Interviewer: The target is a flavodoxin from Eubacteriales: MSKTILVLTGSPRQGGNSDLMAEAFIQGAQSQGHRILRFDAGRKKVTGCVACKTCFSTGHPCSYQDDFEEFASCLRQADTLAIFTPLYWFSFPAQVKAAIDRMYSFFCSGTKLPVKESFMVICCELPDPSACDGAVTTYHKIADIMKWEDRGHIVVPGVGEPGDVLRTPAVDGMRRIGEAI

The starting antibody Fv is: VH: DVQLQESGPSLVKPSQTLSLTCSVTGDSIDRGYWSWIRKFPGNRLEYMGYVISDGRSYYNPSLKSRISITRDTSKNQYYLDLNSVTTEDTATYYCANEDLDYWGQGTLVTVSA VL: DIVLTQSPATLSVTPGNSVSLSCRASQSVQVLLHWYQQKSHESPRLLIKYASELESGIPSRFRGRGRGTRFRLSINSVETEDFGMYFCQQDASMPYTFGGGTKLEIK

Computed backbone of the complex, before any changes:
């Protein structure tokens, strides 16, 4: 059955390790006829939520206009949210977190998103996968409160330089996850 | 056809370093990732780590302070060094390719005084 | 670490009958779960990759299914060459881990 999959990426640069994993997943998913929407948060202008409580007051998800409008549009179309991000300071990159924070507008408005399932892939330079525990816990709590079917997480440690992930099993694994989604 | 063959000592004394060689034919180790796995008495398998084409390695955290996996692309070989062994390191040691679909024959290493 | 729990530990079966082995993961591995056979004095042999994809050269009586945390390996009409150890393995998260194994033996 064909799905619309929103791929949220966190890398600030094209060609980073998490980007390469996202591209492999996309290739696998597209080979099975799924529709891909992509939001590269690390290269977008998304500010954090300022708790102004004016969500939808202008007819838009947020009264502050920036690239969150694009992310919100993608969320309203997606069946699946797939997050591909590096680890920055033991958590998500700021831009990924900002995009996620702005989803509060949908809680405020009672808007039901079509997203039914999610998963996260996170990579880090540190060789110990427990470096990602904070981000992993946060992701699972978000999926839980959103009532998404949580397809789990994958941690890819020990990848510091752009392209390192190409020489690990992770890229083939991402393609196969995409083919199986 | 990819073939892997382990070589090295079958007996190592406690506190010494266990050193093994994996010789690879039918593929080049300058691509992909190359693994070591061991099987303990009682059939428990443990993934030990890998080395990738540029010489960087990943190690199972349980072994991190004691393990080194290296390679020599000119010989098409990669190596396992496990330091400060105890009798609990007695196992059959396997080398394997990235997908774990080609394995060496395995070499039993006994750690005994 | 992701713990893979296999059950039963031992299966005794008469050739010609069918069996099913289970592997449970302590957290989701999606479809990144693989099955191996190991006979006495041999190296592990990959049977099924990505939960359900039969490896080239493996008889069609072997079948895998599952995703997430629950996986099964079925052998329809067991043959004498099928006796040995069976392991599941995940490569979703480092360190990669193996299940404790199921021994398939003649009844």

Where do they meet?

Designer: The site spans the target's Glu125–Pro129 loop, the strand around His153–Pro157 and the helical region from Asp164 to Ala180. All structures and binding effects here are computed, not measured. H: and L: mark the antibody's heavy and light chains, each numbered sequentially, and unprefixed residues are the target's.

Interviewer: What does H:p.Arg31Ser/H:p.Ser53Asn do?

Designer: It is predicted to be beneficial and becomes the working design. H:Arg31 has no stable contact, whereas serine hydrogen-bonds to Arg167, and removing a positive charge near that arginine may help. H:Asn53 only grazes Asp164. The pose also shifts, trading the H:Asp54–Arg167 salt bridge for hydrogen bonds from H:Tyr50 and H:Arg56 to the Pro127 and Glu125 backbones.

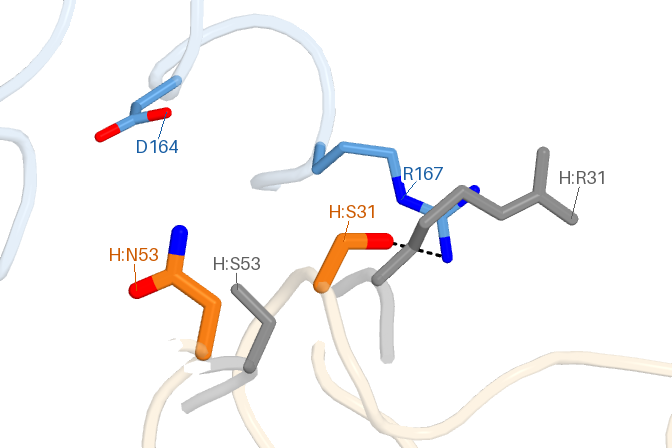
H:p.Arg31Ser/H:p.Ser53Asn near Asp164 and Arg167, with the old binder overlaid on the new pose, old side chains gray, new ones orange and target residues blue. In every panel, a dashed line is a polar contact in that particular model; the text goes by what most predictions agree on, which may be fewer bonds.

Interviewer: And H:p.Gly32His/L:p.Ser93Asn?

Designer: Predicted affinity rises, so both mutations are kept. Neither old residue contributes much contact. Now H:His32 hydrogen-bonds to the Arg167 backbone, and the L:Asn93 amide to the backbone of His153 and Val155. Together these seem to outweigh losses such as the H:Ser31 hydrogen bond.

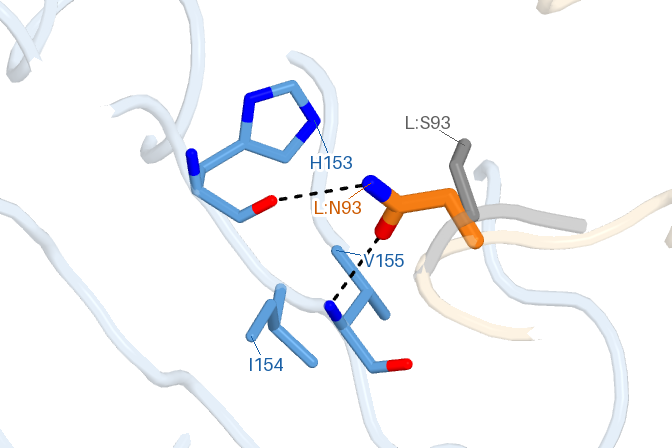
L:p.Ser93Asn beside His153, Ile154 and Val155.

Interviewer: What about H:p.Asn53Tyr/L:p.Asn93Met?

Designer: Predicted affinity falls sharply, and the working design stays. H:Tyr53 gains packing and a hydrogen bond to Asp164, but L:Met93 merely rests against His153. Methionine cannot reproduce the amide's bonds to the strand, which may explain the drop.

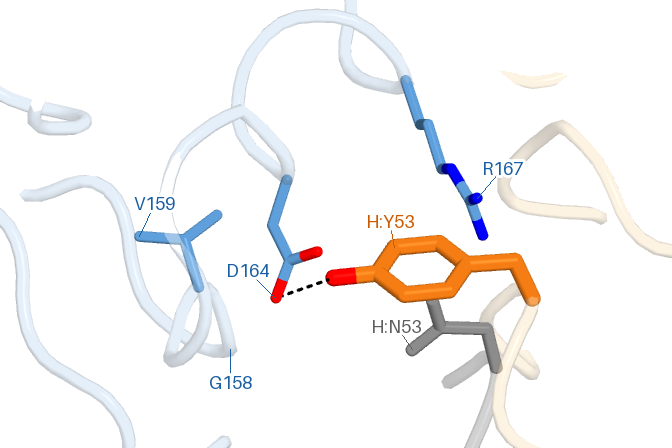
H:p.Asn53Tyr with Gly158, Val159, Asp164 and Arg167.

Interviewer: How does H:p.Glu98Gly/L:p.Glu53Lys fare?

Designer: It is predicted to be neutral and is not adopted. Glycine gives up most of the H:Glu98 packing on Pro169, and lysine loses the L:Glu53 salt bridge to Arg176. Neither contact appears essential.

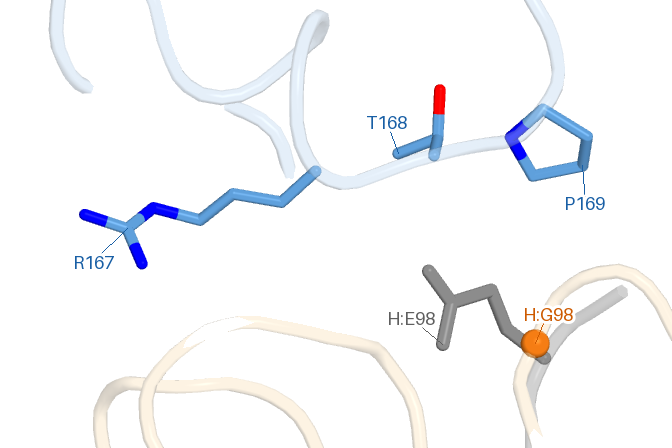
H:p.Glu98Gly near Arg167, Thr168 and Pro169.

Interviewer: Take H:p.Tyr50Pro/H:p.Asp99Asn/L:p.Leu32Ser.

Designer: This candidate is predicted to be strongly deleterious and is dropped. Proline loses the H:Tyr50 bond to the Pro127 backbone, and H:Asn99 has less contact with Pro169. L:Leu32 covers Ile154, Gly173 and Ile177, a nonpolar patch that small, polar serine hardly reaches. Any of these losses could contribute.

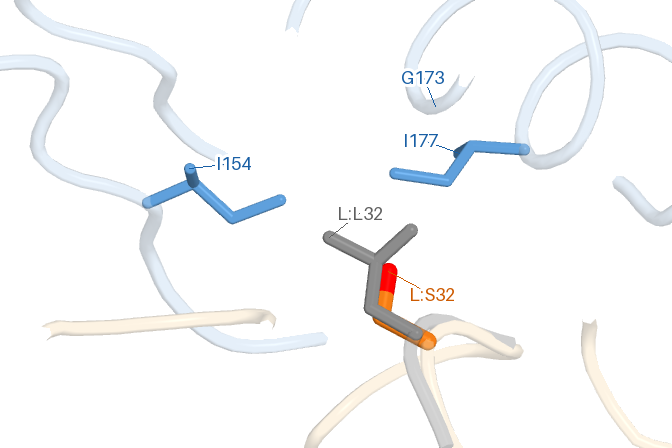
L:p.Leu32Ser facing Ile154, Gly173 and Ile177.

Interviewer: And H:p.Tyr58Ser/H:p.Asp99Thr?

Designer: Predicted affinity falls, so we keep the working design. The H:Tyr58 ring lies along Pro127, Asp128 and Pro129, while serine is apparently too short to reach them. H:Thr99 leaves Pro169, and the backbone bonds to Glu125 and Pro127 also disappear.

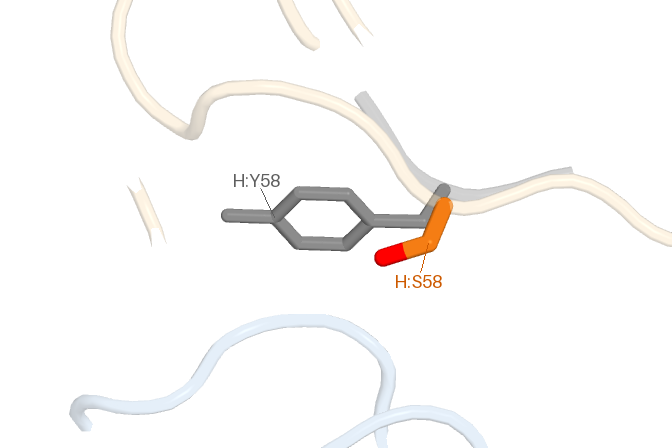
H:p.Tyr58Ser, with the old binder overlaid on the new pose and no target residue close enough to draw.

Interviewer: What happens with H:p.Ser31Met/L:p.Tyr50Arg?

Designer: The pair is predicted to be deleterious and is set aside. H:Met31 adds packing on Arg167. L:Tyr50 sits against Asp172, Gly173 and Arg176, and its replacement forms a salt bridge with Asp172 but loses Gly173 and approaches Arg175. Repulsion may cancel the benefit of the bridge.

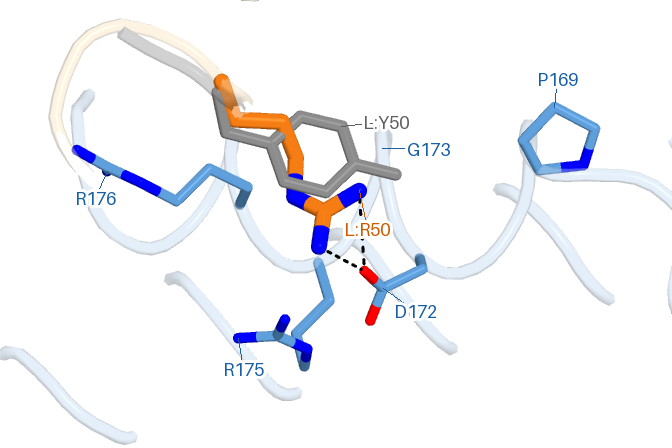
L:p.Tyr50Arg among Pro169, Asp172, Gly173, Arg175 and Arg176.

Interviewer: How about L:p.Ser28Met/L:p.Val31Ala?

Designer: A steep fall in predicted affinity rules it out. Methionine replaces the L:Ser28 hydrogen bond to the Arg151 backbone with packing. Alanine only skims Arg176, Ile177 and Ala180, where branched L:Val31 fits closely, so poorer coverage of the helix is a plausible cause.

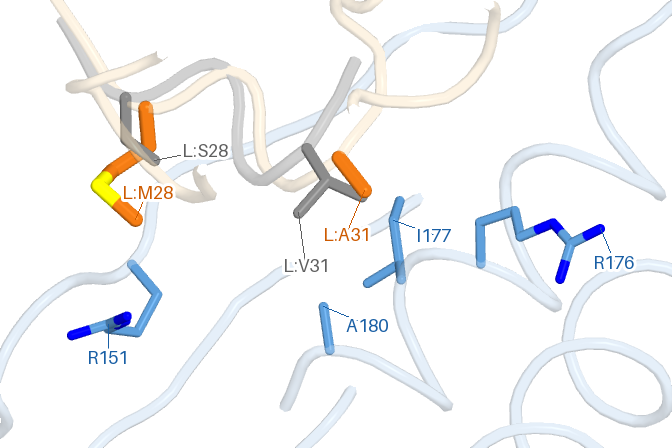
L:p.Ser28Met/L:p.Val31Ala with Arg151, Arg176, Ile177 and Ala180.

Interviewer: And H:p.Ser57Tyr/L:p.Glu53Trp?

Designer: It is predicted to be highly deleterious and is discarded. H:Ser57 just brushes Pro127, and L:Glu53 pairs with Arg176, but the new complex cannot be placed reliably, so contacts offer no explanation. Losing that salt bridge was tolerated with lysine, which makes bulk at either position a suspect.

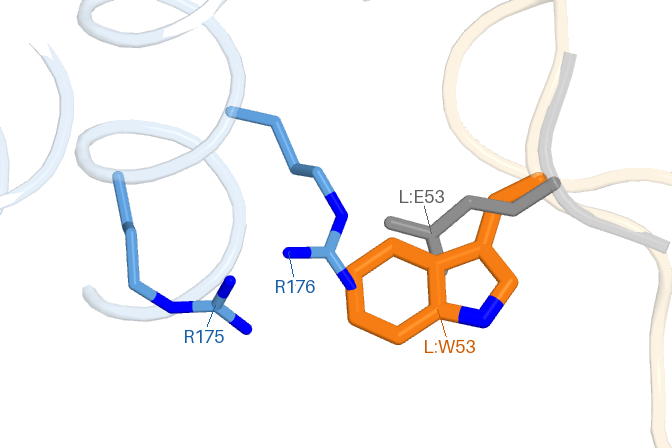
L:p.Glu53Trp overlaid on the earlier design's pose, near Arg175 and Arg176.

Interviewer: What does H:p.Tyr33Asn/H:p.Asp99Ser/L:p.Tyr50Thr give?

Designer: Predicted affinity rises, and all three mutations enter the working design. H:Asn33 packs against Arg167, whereas tyrosine contacts Thr168, and H:Ser99 loosens the contact with Pro169. L:Thr50 gives up the ring's broad packing but hydrogen-bonds to Arg176 through both backbone and side chain. Elsewhere, H:Asp30 bonds through its backbone to Arg167 and H:Arg56 gains a salt bridge to Glu125, while L:Glu53 loses its bridge to Arg176. No single mutation can take the credit.

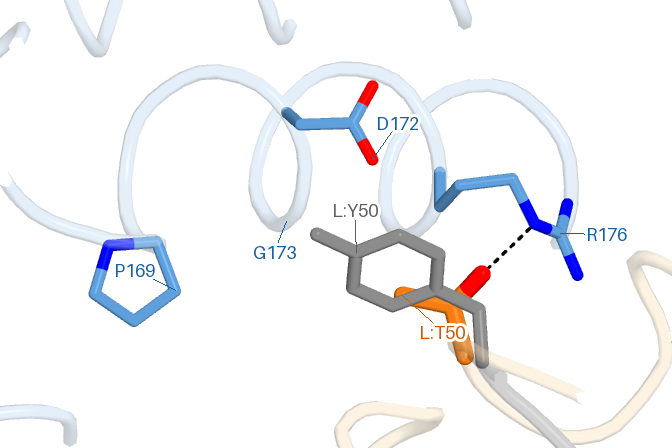
L:p.Tyr50Thr with Pro169, Asp172, Gly173 and Arg176.

Interviewer: Consider L:p.Gln30Phe/L:p.Asp91Met/L:p.Ala92Met.

Designer: Predicted affinity holds about level, and the working design is unchanged. L:Phe30 extends glutamine's contact with Ile177 toward Phe119 and Arg151–Ile154, L:Met91 keeps the Pro169 contact, and L:Met92 settles against Ile154. However, L:Leu32 loses Ile154 and L:Ser28 its backbone bond, so the added bulk may simply exchange one set of contacts for another.

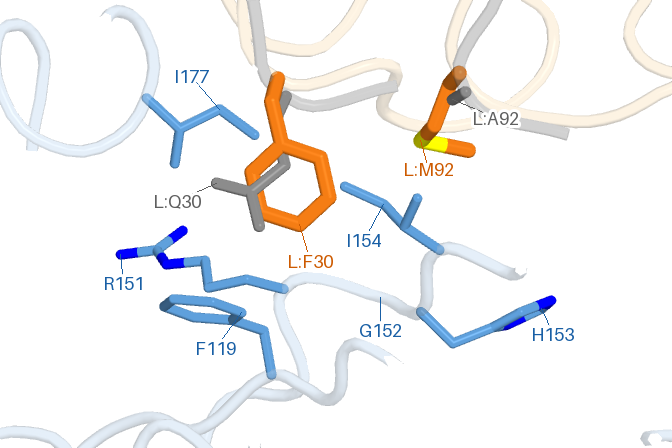
L:p.Gln30Phe/L:p.Ala92Met with Phe119, Arg151, Gly152, His153, Ile154 and Ile177.

Interviewer: And H:p.Asn33Ser/H:p.Tyr58Asp/H:p.Glu98Asp?

Designer: This is predicted to be severely deleterious and is not kept. All three side chains shrink, weakening their respective packing on Arg167, Pro127–Pro129 and Thr168–Pro169. The pose shifts, and the H:Asp30 and H:Tyr50 hydrogen bonds go. Aspartate may also be a poor neighbor for the acidic loop.

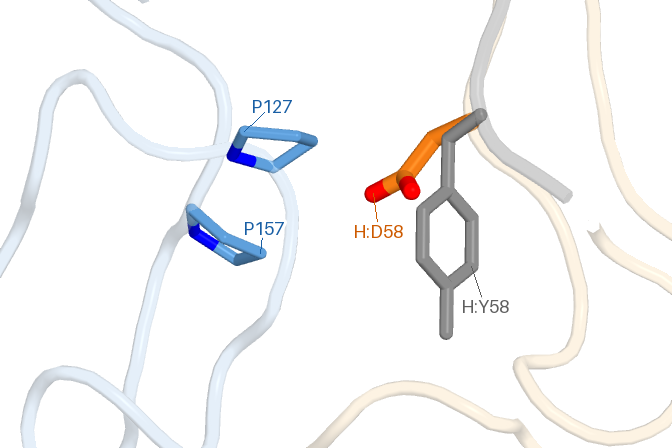
H:p.Tyr58Asp near Pro127 and Pro157, with the old binder overlaid on the new pose.

Interviewer: What about H:p.Asn53Asp/L:p.Ser52Lys/L:p.Ala92Phe?

Designer: Predicted affinity drops steeply, so the working design stands. H:Asp53 adds a salt bridge to its Arg167 packing but sits near the like-charged Asp164. Lysine loses the L:Ser52 hydrogen bond to Arg176. L:Phe92 gains Ile154 as L:Leu32 loses it, but that exchange also occurs in the neutral methionine candidate, so the other changes are perhaps more suspect.

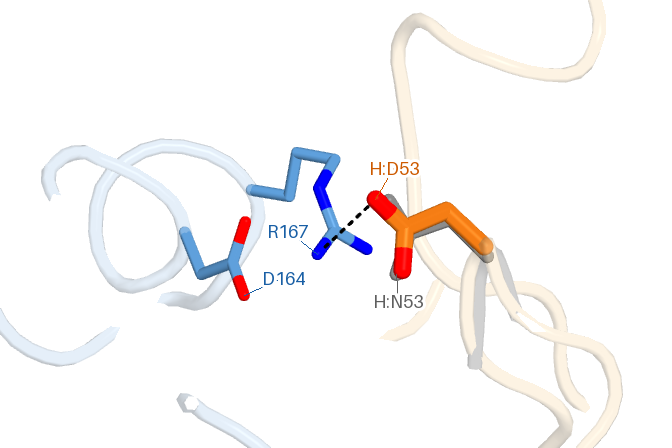
H:p.Asn53Asp with Asp164 and Arg167.

Interviewer: And H:p.Tyr58Gln/L:p.Thr50Ser?

Designer: The pair is predicted to be neutral and is not carried forward. Unlike serine or aspartate, H:Gln58 preserves the packing along Pro127–Pro129, suggesting that reach matters more than an aromatic ring. L:Ser50 loses the side-chain hydrogen bond to Arg176 but retains the backbone bond and packing.

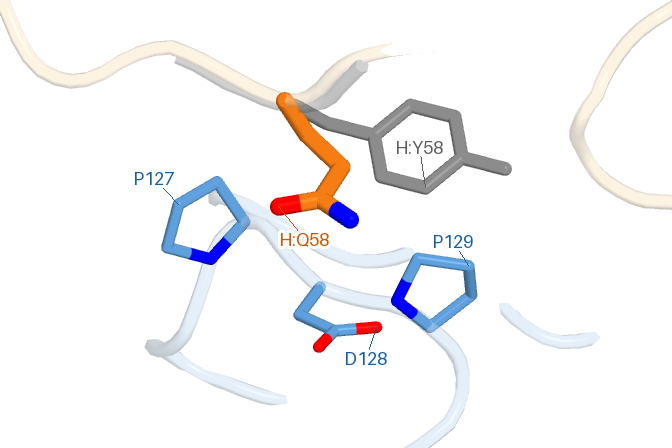
H:p.Tyr58Gln along Pro127, Asp128 and Pro129.

Interviewer: Which design comes out best?

Designer: The one carrying H:p.Arg31Ser/H:p.Gly32His/H:p.Tyr33Asn/H:p.Ser53Asn/H:p.Asp99Ser/L:p.Tyr50Thr/L:p.Ser93Asn. Its predicted affinity is far above the starting antibody's, and its interface is modelled with confidence.

Its sequence is: VH: DVQLQESGPSLVKPSQTLSLTCSVTGDSIDSHNWSWIRKFPGNRLEYMGYVINDGRSYYNPSLKSRISITRDTSKNQYYLDLNSVTTEDTATYYCANESLDYWGQGTLVTVSA VL: DIVLTQSPATLSVTPGNSVSLSCRASQSVQVLLHWYQQKSHESPRLLIKTASELESGIPSRFRGRGRGTRFRLSINSVETEDFGMYFCQQDANMPYTFGGGTKLEIK

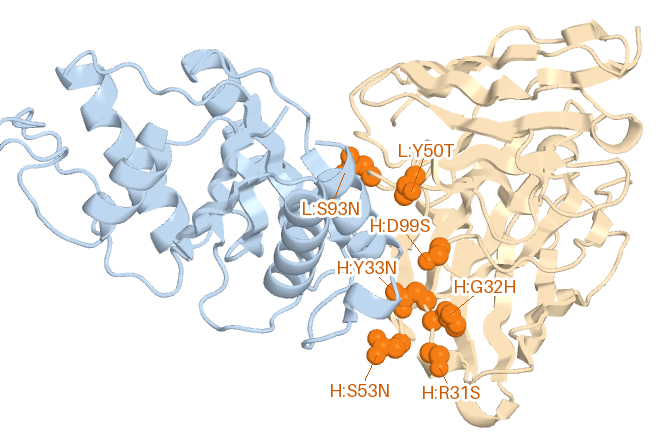
The final complex, with the target pale blue, the binder pale orange and side chains that differ from the start as orange spheres.

Interviewer: So what does this target want from a binder?

Designer: The mutations come in groups, so these lessons are inferences. The predictions favor hydrogen bonds to exposed target backbone, from L:Asn93 to His153 and Val155, H:Tyr50 to Pro127 and H:Arg56 to Glu125, whose charge it also pairs with. They favor aliphatic L:Val31 and L:Leu32 over the patch around Ile177, and a long, uncharged side chain at H:58 along Pro127–Pro129. Compact polar residues suit the target's arginines, with asparagines at H:33 and H:53 by Arg167, and hydroxyl groups at L:50 and L:52 by Arg176.

The predictions disfavor trimming the side chains that cover the helix and loop, replacing the L:Asn93 amide with a hydrophobe, or adding a salt bridge that also brings like charges together, as at H:53 and L:50. Extra hydrophobic bulk around Ile154 brings no predicted gain.